# Side-chain replacements in a minibinder against SigW

The target is SigW, an ECF RNA polymerase sigma factor from Bacillota.

Target sequence: MDVPEEIIQRVCHKDERAYEELFRLAWDQAVRTCWLILRHQHDAEEAAQDAFIKLYVHRQHLKDVRAFRNWFYRILVNTALDKVRKRKTVIDIDEIRISNQNNDILQAERRMLIDEAMRHLSYGERTAVVLVHFIGYTEAEAAEVAGWKLGKLKYRLNRARRVLAREINEEVKNGVDKEGGSVCLTYSARR

Starting minibinder, 88 residues: MSEEDLRNERIQALLTLFFIAPEGVPIEKSKRWLRKFIASSPFPEVRGKAAIEILRELKATGFMSPEEADELVEEVREWIEEYRRRNR

The predicted pose of the binder on its target:
Amino acid sequence: MDVPEEIIQRVCHKDERAYEELFRLAWDQAVRTCWLILRHQHDAEEAAQDAFIKLYVHRQHLKDVRAFRNWFYRILVNTALDKVRKRKTVIDIDEIRISNQNNDILQAERRMLIDEAMRHLSYGERTAVVLVHFIGYTEAEAAEVAGWKLGKLKYRLNRARRVLAREINEEVKNGVDKEGGSVCLTYSARR
Amino acid sequence: MSEEDLRNERIQALLTLFFIAPEGVPIEKSKRWLRKFIASSPFPEVRGKAAIEILRELKATGFMSPEEADELVEEVREWIEEYRRRNR
């Protein structure tokens, strides 16, 4: 989260304009964080919204920028994983695979490749890689935020890294070989 | 430094660069994040070199615009030069 410390301090002192600015600055990353875990647009937006509501309600209890960041991402992760738990009795993994997910990828090839590769990960593995590589936590920080023992985070993260590196390298190599260079890896012909 | 360590640095650079500059993120955010990512490595110069290699591959394959990739390469080069001057 790349939000000026001054804005966070003002939010902690109940400045309504600072909260609106924080929301504007952090919304897209919050939704993207939840999307990378959940792979469902409506659920990701709802989880991010719930996190911002909790932030607003509890804002006077935060003491510094680092406590704010960790608290907020803990809420995001917990809200996303709660939606997974509610869905696992209803939604088949094959149905998630089918899908309208390709439409969410249409904007950028790199984003589309990451989103497709993430399909091969469990929700725990997605959470681990998002916290470390998208959010930028150390492994120890990510374990604390996720509520896991460090060994569990390391196991999930290492497995996720191997899977993602394999999937990404295969798509990059195939794109170059089939397209004859740097041209138009982004588009249509591969989907 | 082992071959395993080198491979791990390359994998981390690949994943981070795929995540660090999503569509719509200002290039200056990407530069700050990339500097932090490189500096956090136990092998910062190796991580920086791996990041440059990955950026060039992303440019060549079309996964990153030439303008963005070139700016990030120059940012990493500047960081490596600063690092070398501090650690001669």

The starting design lays its first helix against the target. Binder I11, Q12 and L15 gather around target R161, and binder T16 hydrogen-bonds to target H133. Further along, binder F18 and F19 meet a largely nonpolar surface that includes target L36, L113, I114 and F134. The second helix reaches target D2 and G136, while binder T61 and F63, in the third helix and adjoining loop, lie against target V172.

All structures and outcomes here are computed rather than measured, with each change judged from its predicted interface. Every design is made from the current lead, initially the starting design.

## 1. E23D, K29N and R32E

These replacements yield a binder predicted to grip the target about as firmly as the current lead, and they are not kept. Binder position 23 trades contact with target Q107 for a salt bridge to target R111. On the second helix, N29 only grazes target D2, and E32 loses the salt bridge to it. Gain and loss may simply cancel.

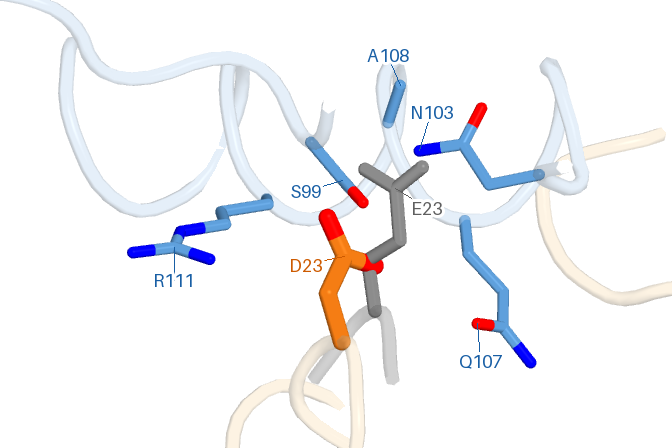
E23D near target Q107 and R111, with the old binder laid onto the new pose, the old side chain gray, the new one orange and target residues blue. Throughout, dashed lines are the polar contacts of just the one model drawn; the text goes by what most predictions agree on, which may be fewer bonds.

## 2. Q12Y

Q12Y seems to hurt predicted binding. The glutamine sits against target H133 and R161 and hydrogen-bonds to the arginine. The variant cannot be placed reliably, so I can only infer that a rigid ring fits this polar spot poorly.

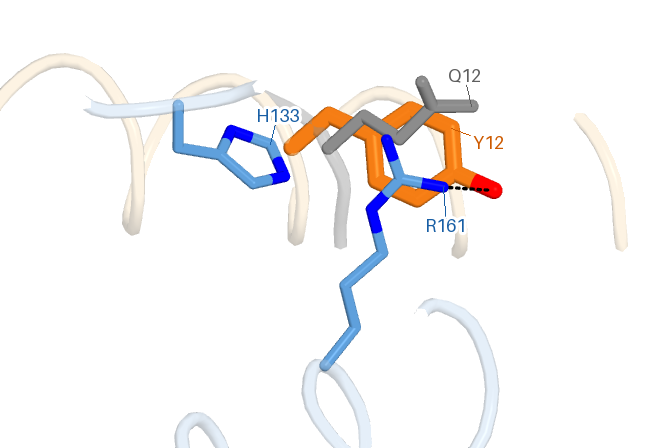
Q12Y beside target H133 and R161.

## 3. F18Y, F19L and F63M

The predicted outcome of these replacements for target engagement is a loss. Binder F18 and F19 both touch target I114, and the loop residue F63 rests against target R110 and L113. Adding a hydroxyl to one ring and removing the other two plausibly spoils the fit, but the new pose is uncertain and no replacement can be singled out.

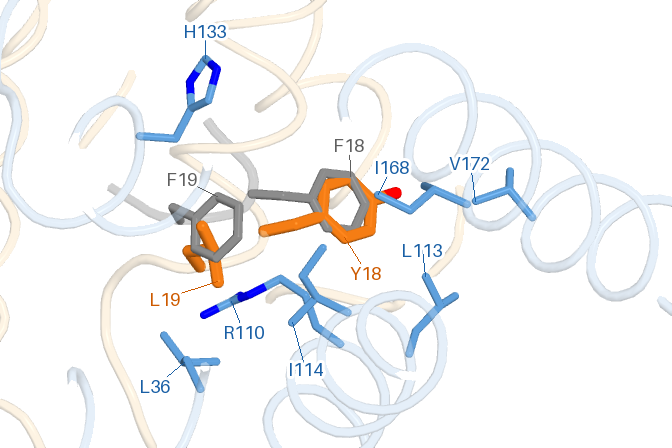
F19L and F18Y among target L36, L113, I114 and H133.

## 4. F18E, W33L and T61W

In terms of predicted binding, this combination makes the binder far inferior to the current lead. Originally, binder F18 covers target L113, I114 and I168, binder W33 meets target G136, and binder T61 touches target V172, V176 and L185. I suspect the charge placed on a greasy surface, although without a dependable pose the size changes at 33 and 61 remain candidates too.

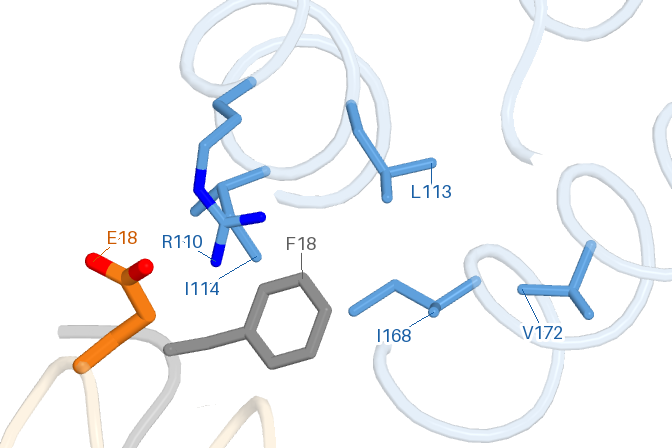
F18E with target R110, L113, I114 and I168.

## 5. I11S

The I11S variant is expected to bind more weakly than the current lead. On the first helix, the isoleucine leans against target R161 and A165. Serine is probably too small and polar to supply that nonpolar contact, though its own position is unresolved.

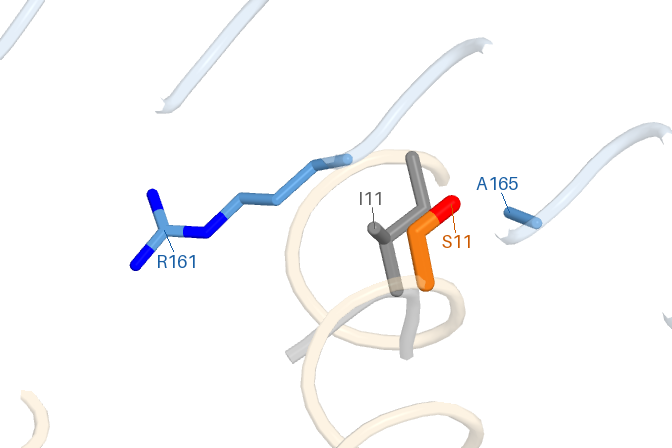
I11S next to target R161 and A165.

## 6. F18I, R32N and M64G

Following these replacements, the modelled complex is less stable. The binder gives up the ring over target L113 and I114, the charge paired with target D2, and a loop methionine that brushes target R110. Glycine may also loosen the loop. No clear binding mode emerges, and the effects cannot be separated.

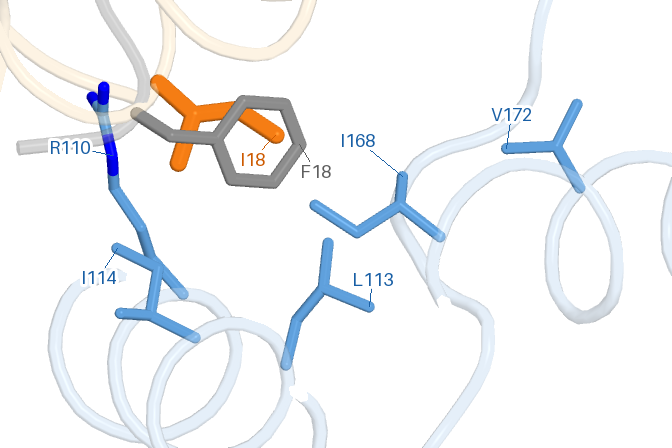
F18I with target L113, I114 and I168.

## 7. E23H

E23H yields a binder predicted to hold the target less firmly than the current lead. Binder E23 lies against target Q107 at the end of the first helix, while the histidine has no trustworthy placement. Since aspartate is tolerated within design 1, negative charge may be what matters here.

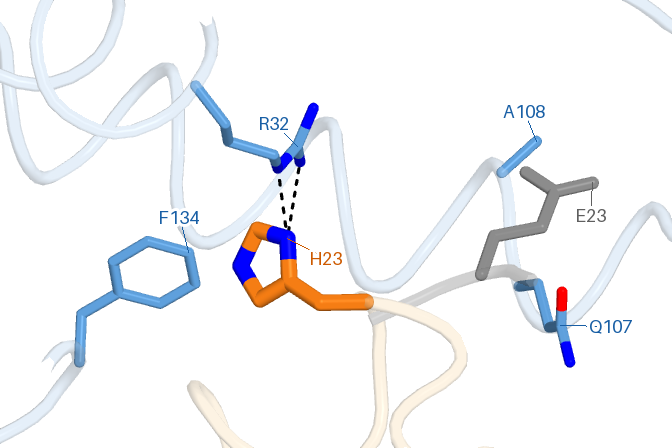
E23H near target R32, Q107 and F134.

## 8. F18R

F18R appears to harm binding in the prediction. Here the ring against target L113, I114 and I168 is replaced on its own. The variant's pose is unsettled, but a flexible, charged chain is presumably a poor substitute. The losses in designs carrying tyrosine, glutamate or isoleucine here are consistent with a preference for phenylalanine.

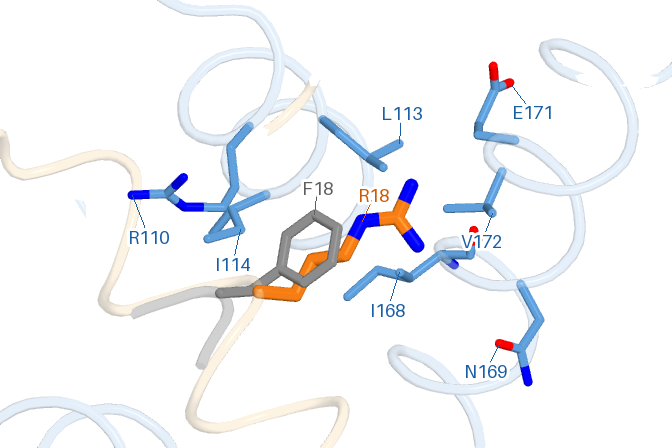
F18R laid onto the earlier design's pose, with target R110, L113, I114 and I168.

## 9. F19Y

For engagement of the target, the computed outcome of F19Y is a loss. Binder F19 nestles among target L36, I114, H133 and F134. Tyrosine adds only a hydroxyl, which suggests that the pocket lacks either room or a hydrogen-bond partner for it. There is no reliable pose to say which.

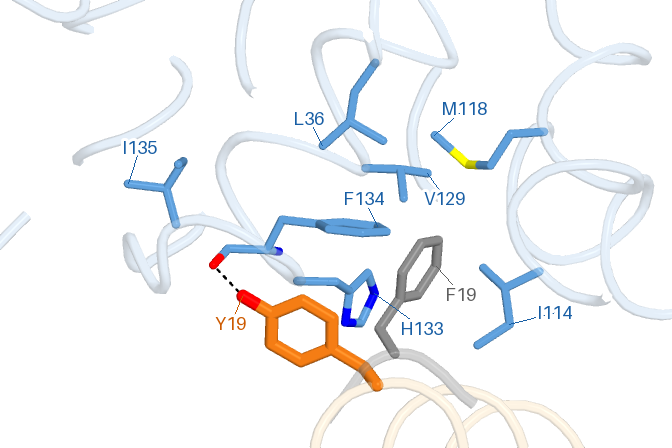
F19Y among target L36, I114, M118, H133 and F134.

## 10. P22A

As far as predicted binding goes, P22A makes the binder far superior to the current lead, and it is carried forward. The proline, near the end of the first helix, only skims target R110, whereas alanine settles against target R110 and I114.

The pose shifts as well. Binder E23 gains a salt bridge to target R32 and contact with target F134, while binder F18 leaves target R110. Proline restricts the backbone and lacks an amide hydrogen, so alanine probably lets this end of the helix seat more comfortably.

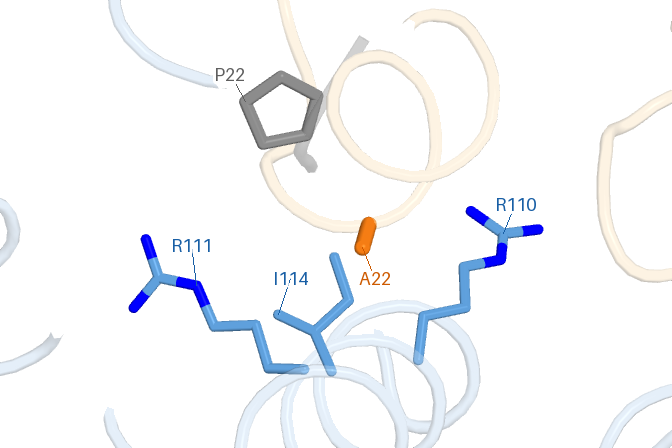
P22A with target R110, R111 and I114, the old binder laid onto the new pose.

## 11. Q12D

The Q12D variant's predicted binding is far stronger than that of the current lead, which it replaces. Aspartate stays against target H133 and R161, but the hydrogen bond to the arginine becomes a salt bridge. That pairing apparently outweighs the like charge of nearby target E139. Binder N8 also comes into contact with target R161, as binder L15 leaves it and binder L14 leaves target A165.

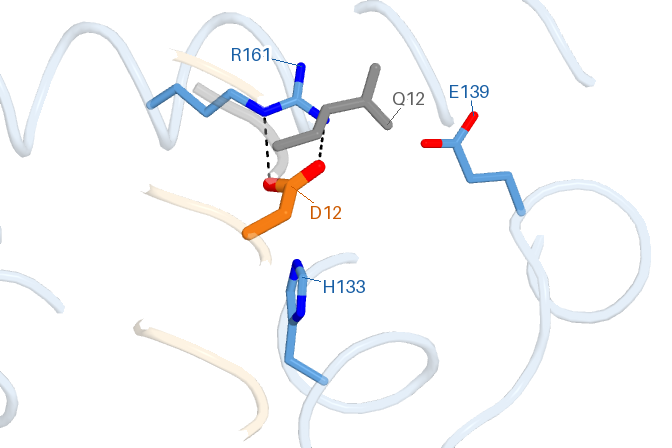
Q12D with target H133, E139 and R161.

## 12. I11K, K36H and F63Q

After these replacements, the complex is predicted to be far less stable. Binder I11 rests against target R161, whereas lysine merely grazes target R162 and brings positive charge to a basic patch. Binder H36 keeps the hydrogen bond to the backbone of target G136 but loses the salt bridge to target E141.

Binder F63 has no steady contact in the current lead, while Q63 touches target V172 and makes a backbone hydrogen bond with target R110. The pose also shifts, and binder N8 and W33 lose contacts. The changes at 11 and 36 look the likelier culprits, but neither is isolated.

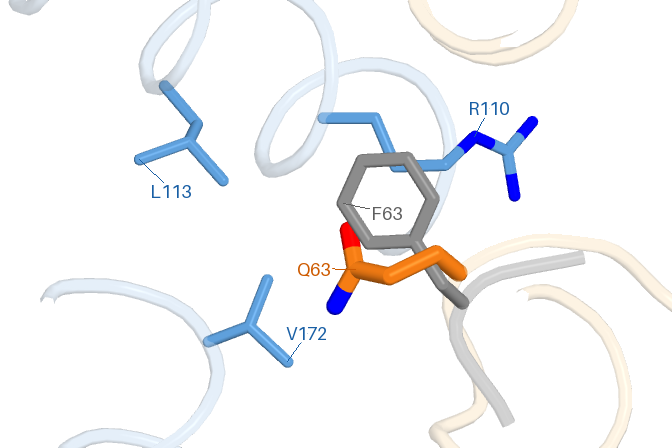
F63Q with target R110, L113 and V172, the old binder laid onto the new pose.

## 13. D12S

D12S gives a binder expected to grip less firmly than the current lead. Serine still hydrogen-bonds to target R161, but the salt bridge and the contact with target H133 are gone, and binder L15 replaces N8 against the arginine. Together with glutamine and tyrosine, this suggests that a short, acidic side chain suits position 12.

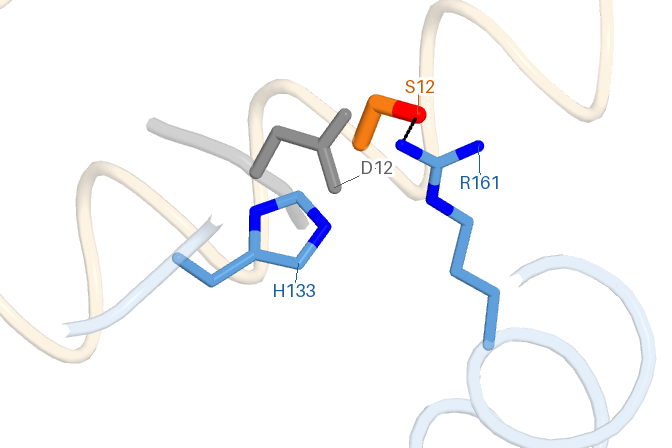
D12S beside target H133 and R161.

## 14. T16N

T16N seems to weaken modelled binding. In the middle of the first helix, threonine hydrogen-bonds to target H133, while asparagine makes only glancing contact with target V132 and H133. Polarity alone is apparently not enough, and the hydroxyl's placement probably matters. A new backbone hydrogen bond between binder A21 and target Q107 does not compensate.

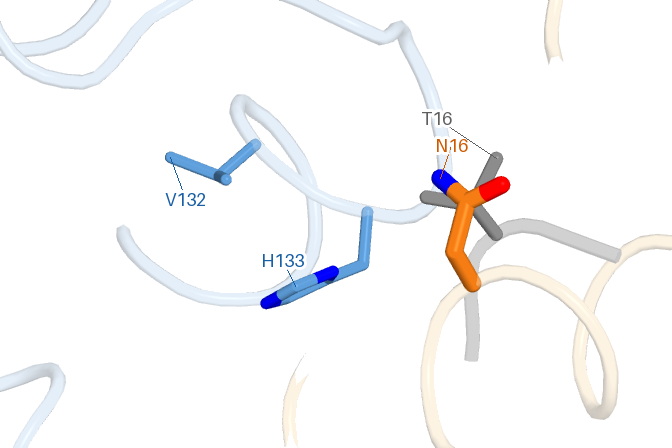
T16N beside target V132 and H133.

## 15. G62N

The predicted outcome of G62N is essentially no change in engagement, so the glycine stays. This loop position goes from no persistent contact to brushing target L106 and R110, and binder F63 picks up target V183. These contacts seem too peripheral to matter.

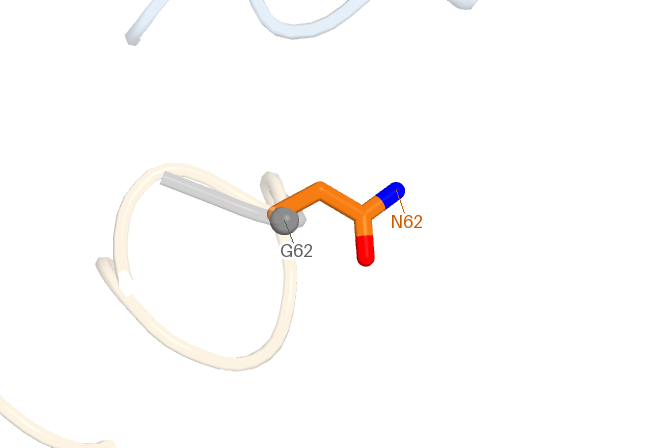
G62N, with the old binder laid onto the new pose and no target residue close enough to draw.

## 16. G24N, W33R and F63L

In predicted binding, these replacements make the binder superior to the current lead, and all are kept. In the loop after the first helix, N24 hydrogen-bonds to target D104 and R110, where glycine has no lasting contact. Binder W33 lies against target H133, F134 and G136; arginine keeps the G136 contact and hydrogen-bonds to the F134 backbone. Binder L63, unlike the disengaged phenylalanine, touches target L113 and makes a backbone hydrogen bond with target R110. Any of these could help, so the credit goes to the set.

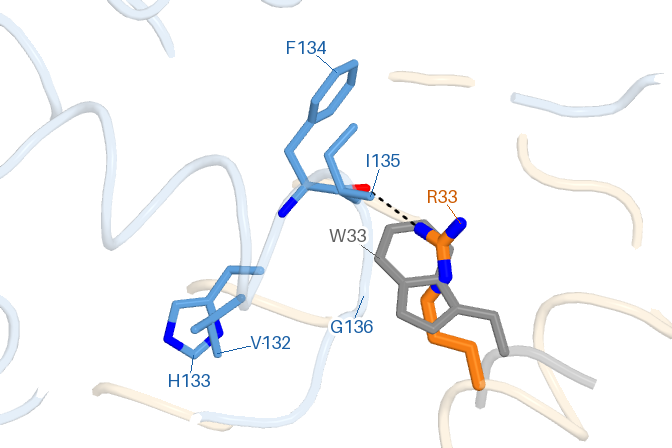
W33R with target H133, F134 and G136.

## The best design and what SigW wants

Design 16 is the best overall, carrying Q12D, P22A, G24N, W33R and F63L. It is predicted to bind far better than the start, with a confidently modelled interface.

Final sequence: MSEEDLRNERIDALLTLFFIAAENVPIEKSKRRLRKFIASSPFPEVRGKAAIEILRELKATGLMSPEEADELVEEVREWIEEYRRRNR

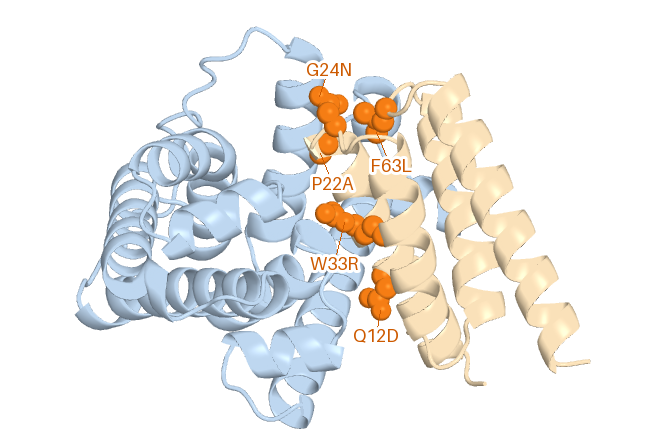
The whole final complex, with the target pale blue, the binder pale orange and side chains that differ from the start as orange spheres.

The predictions favor an interface carried by the binder's first helix. Its nonpolar core has F19 among target L36, I114, M118, H133 and F134, flanked by binder L15 and F18, with binder I11 against target R161. Around that core, they favor a short acid at 12 for target R161, threonine at 16 for target H133, alanine at 22 against target R110 and R111, and an acid at 23 for target R32 and R111.

At the edges, the predictions favor N24, R33 and L63 as a group, and binder K36 probably helps by pairing with target E141. They argue against proline at 22, charge at 18, an added hydroxyl at 19, a small polar residue at 11, asparagine at 16, and giving up the acid at 12 or 23.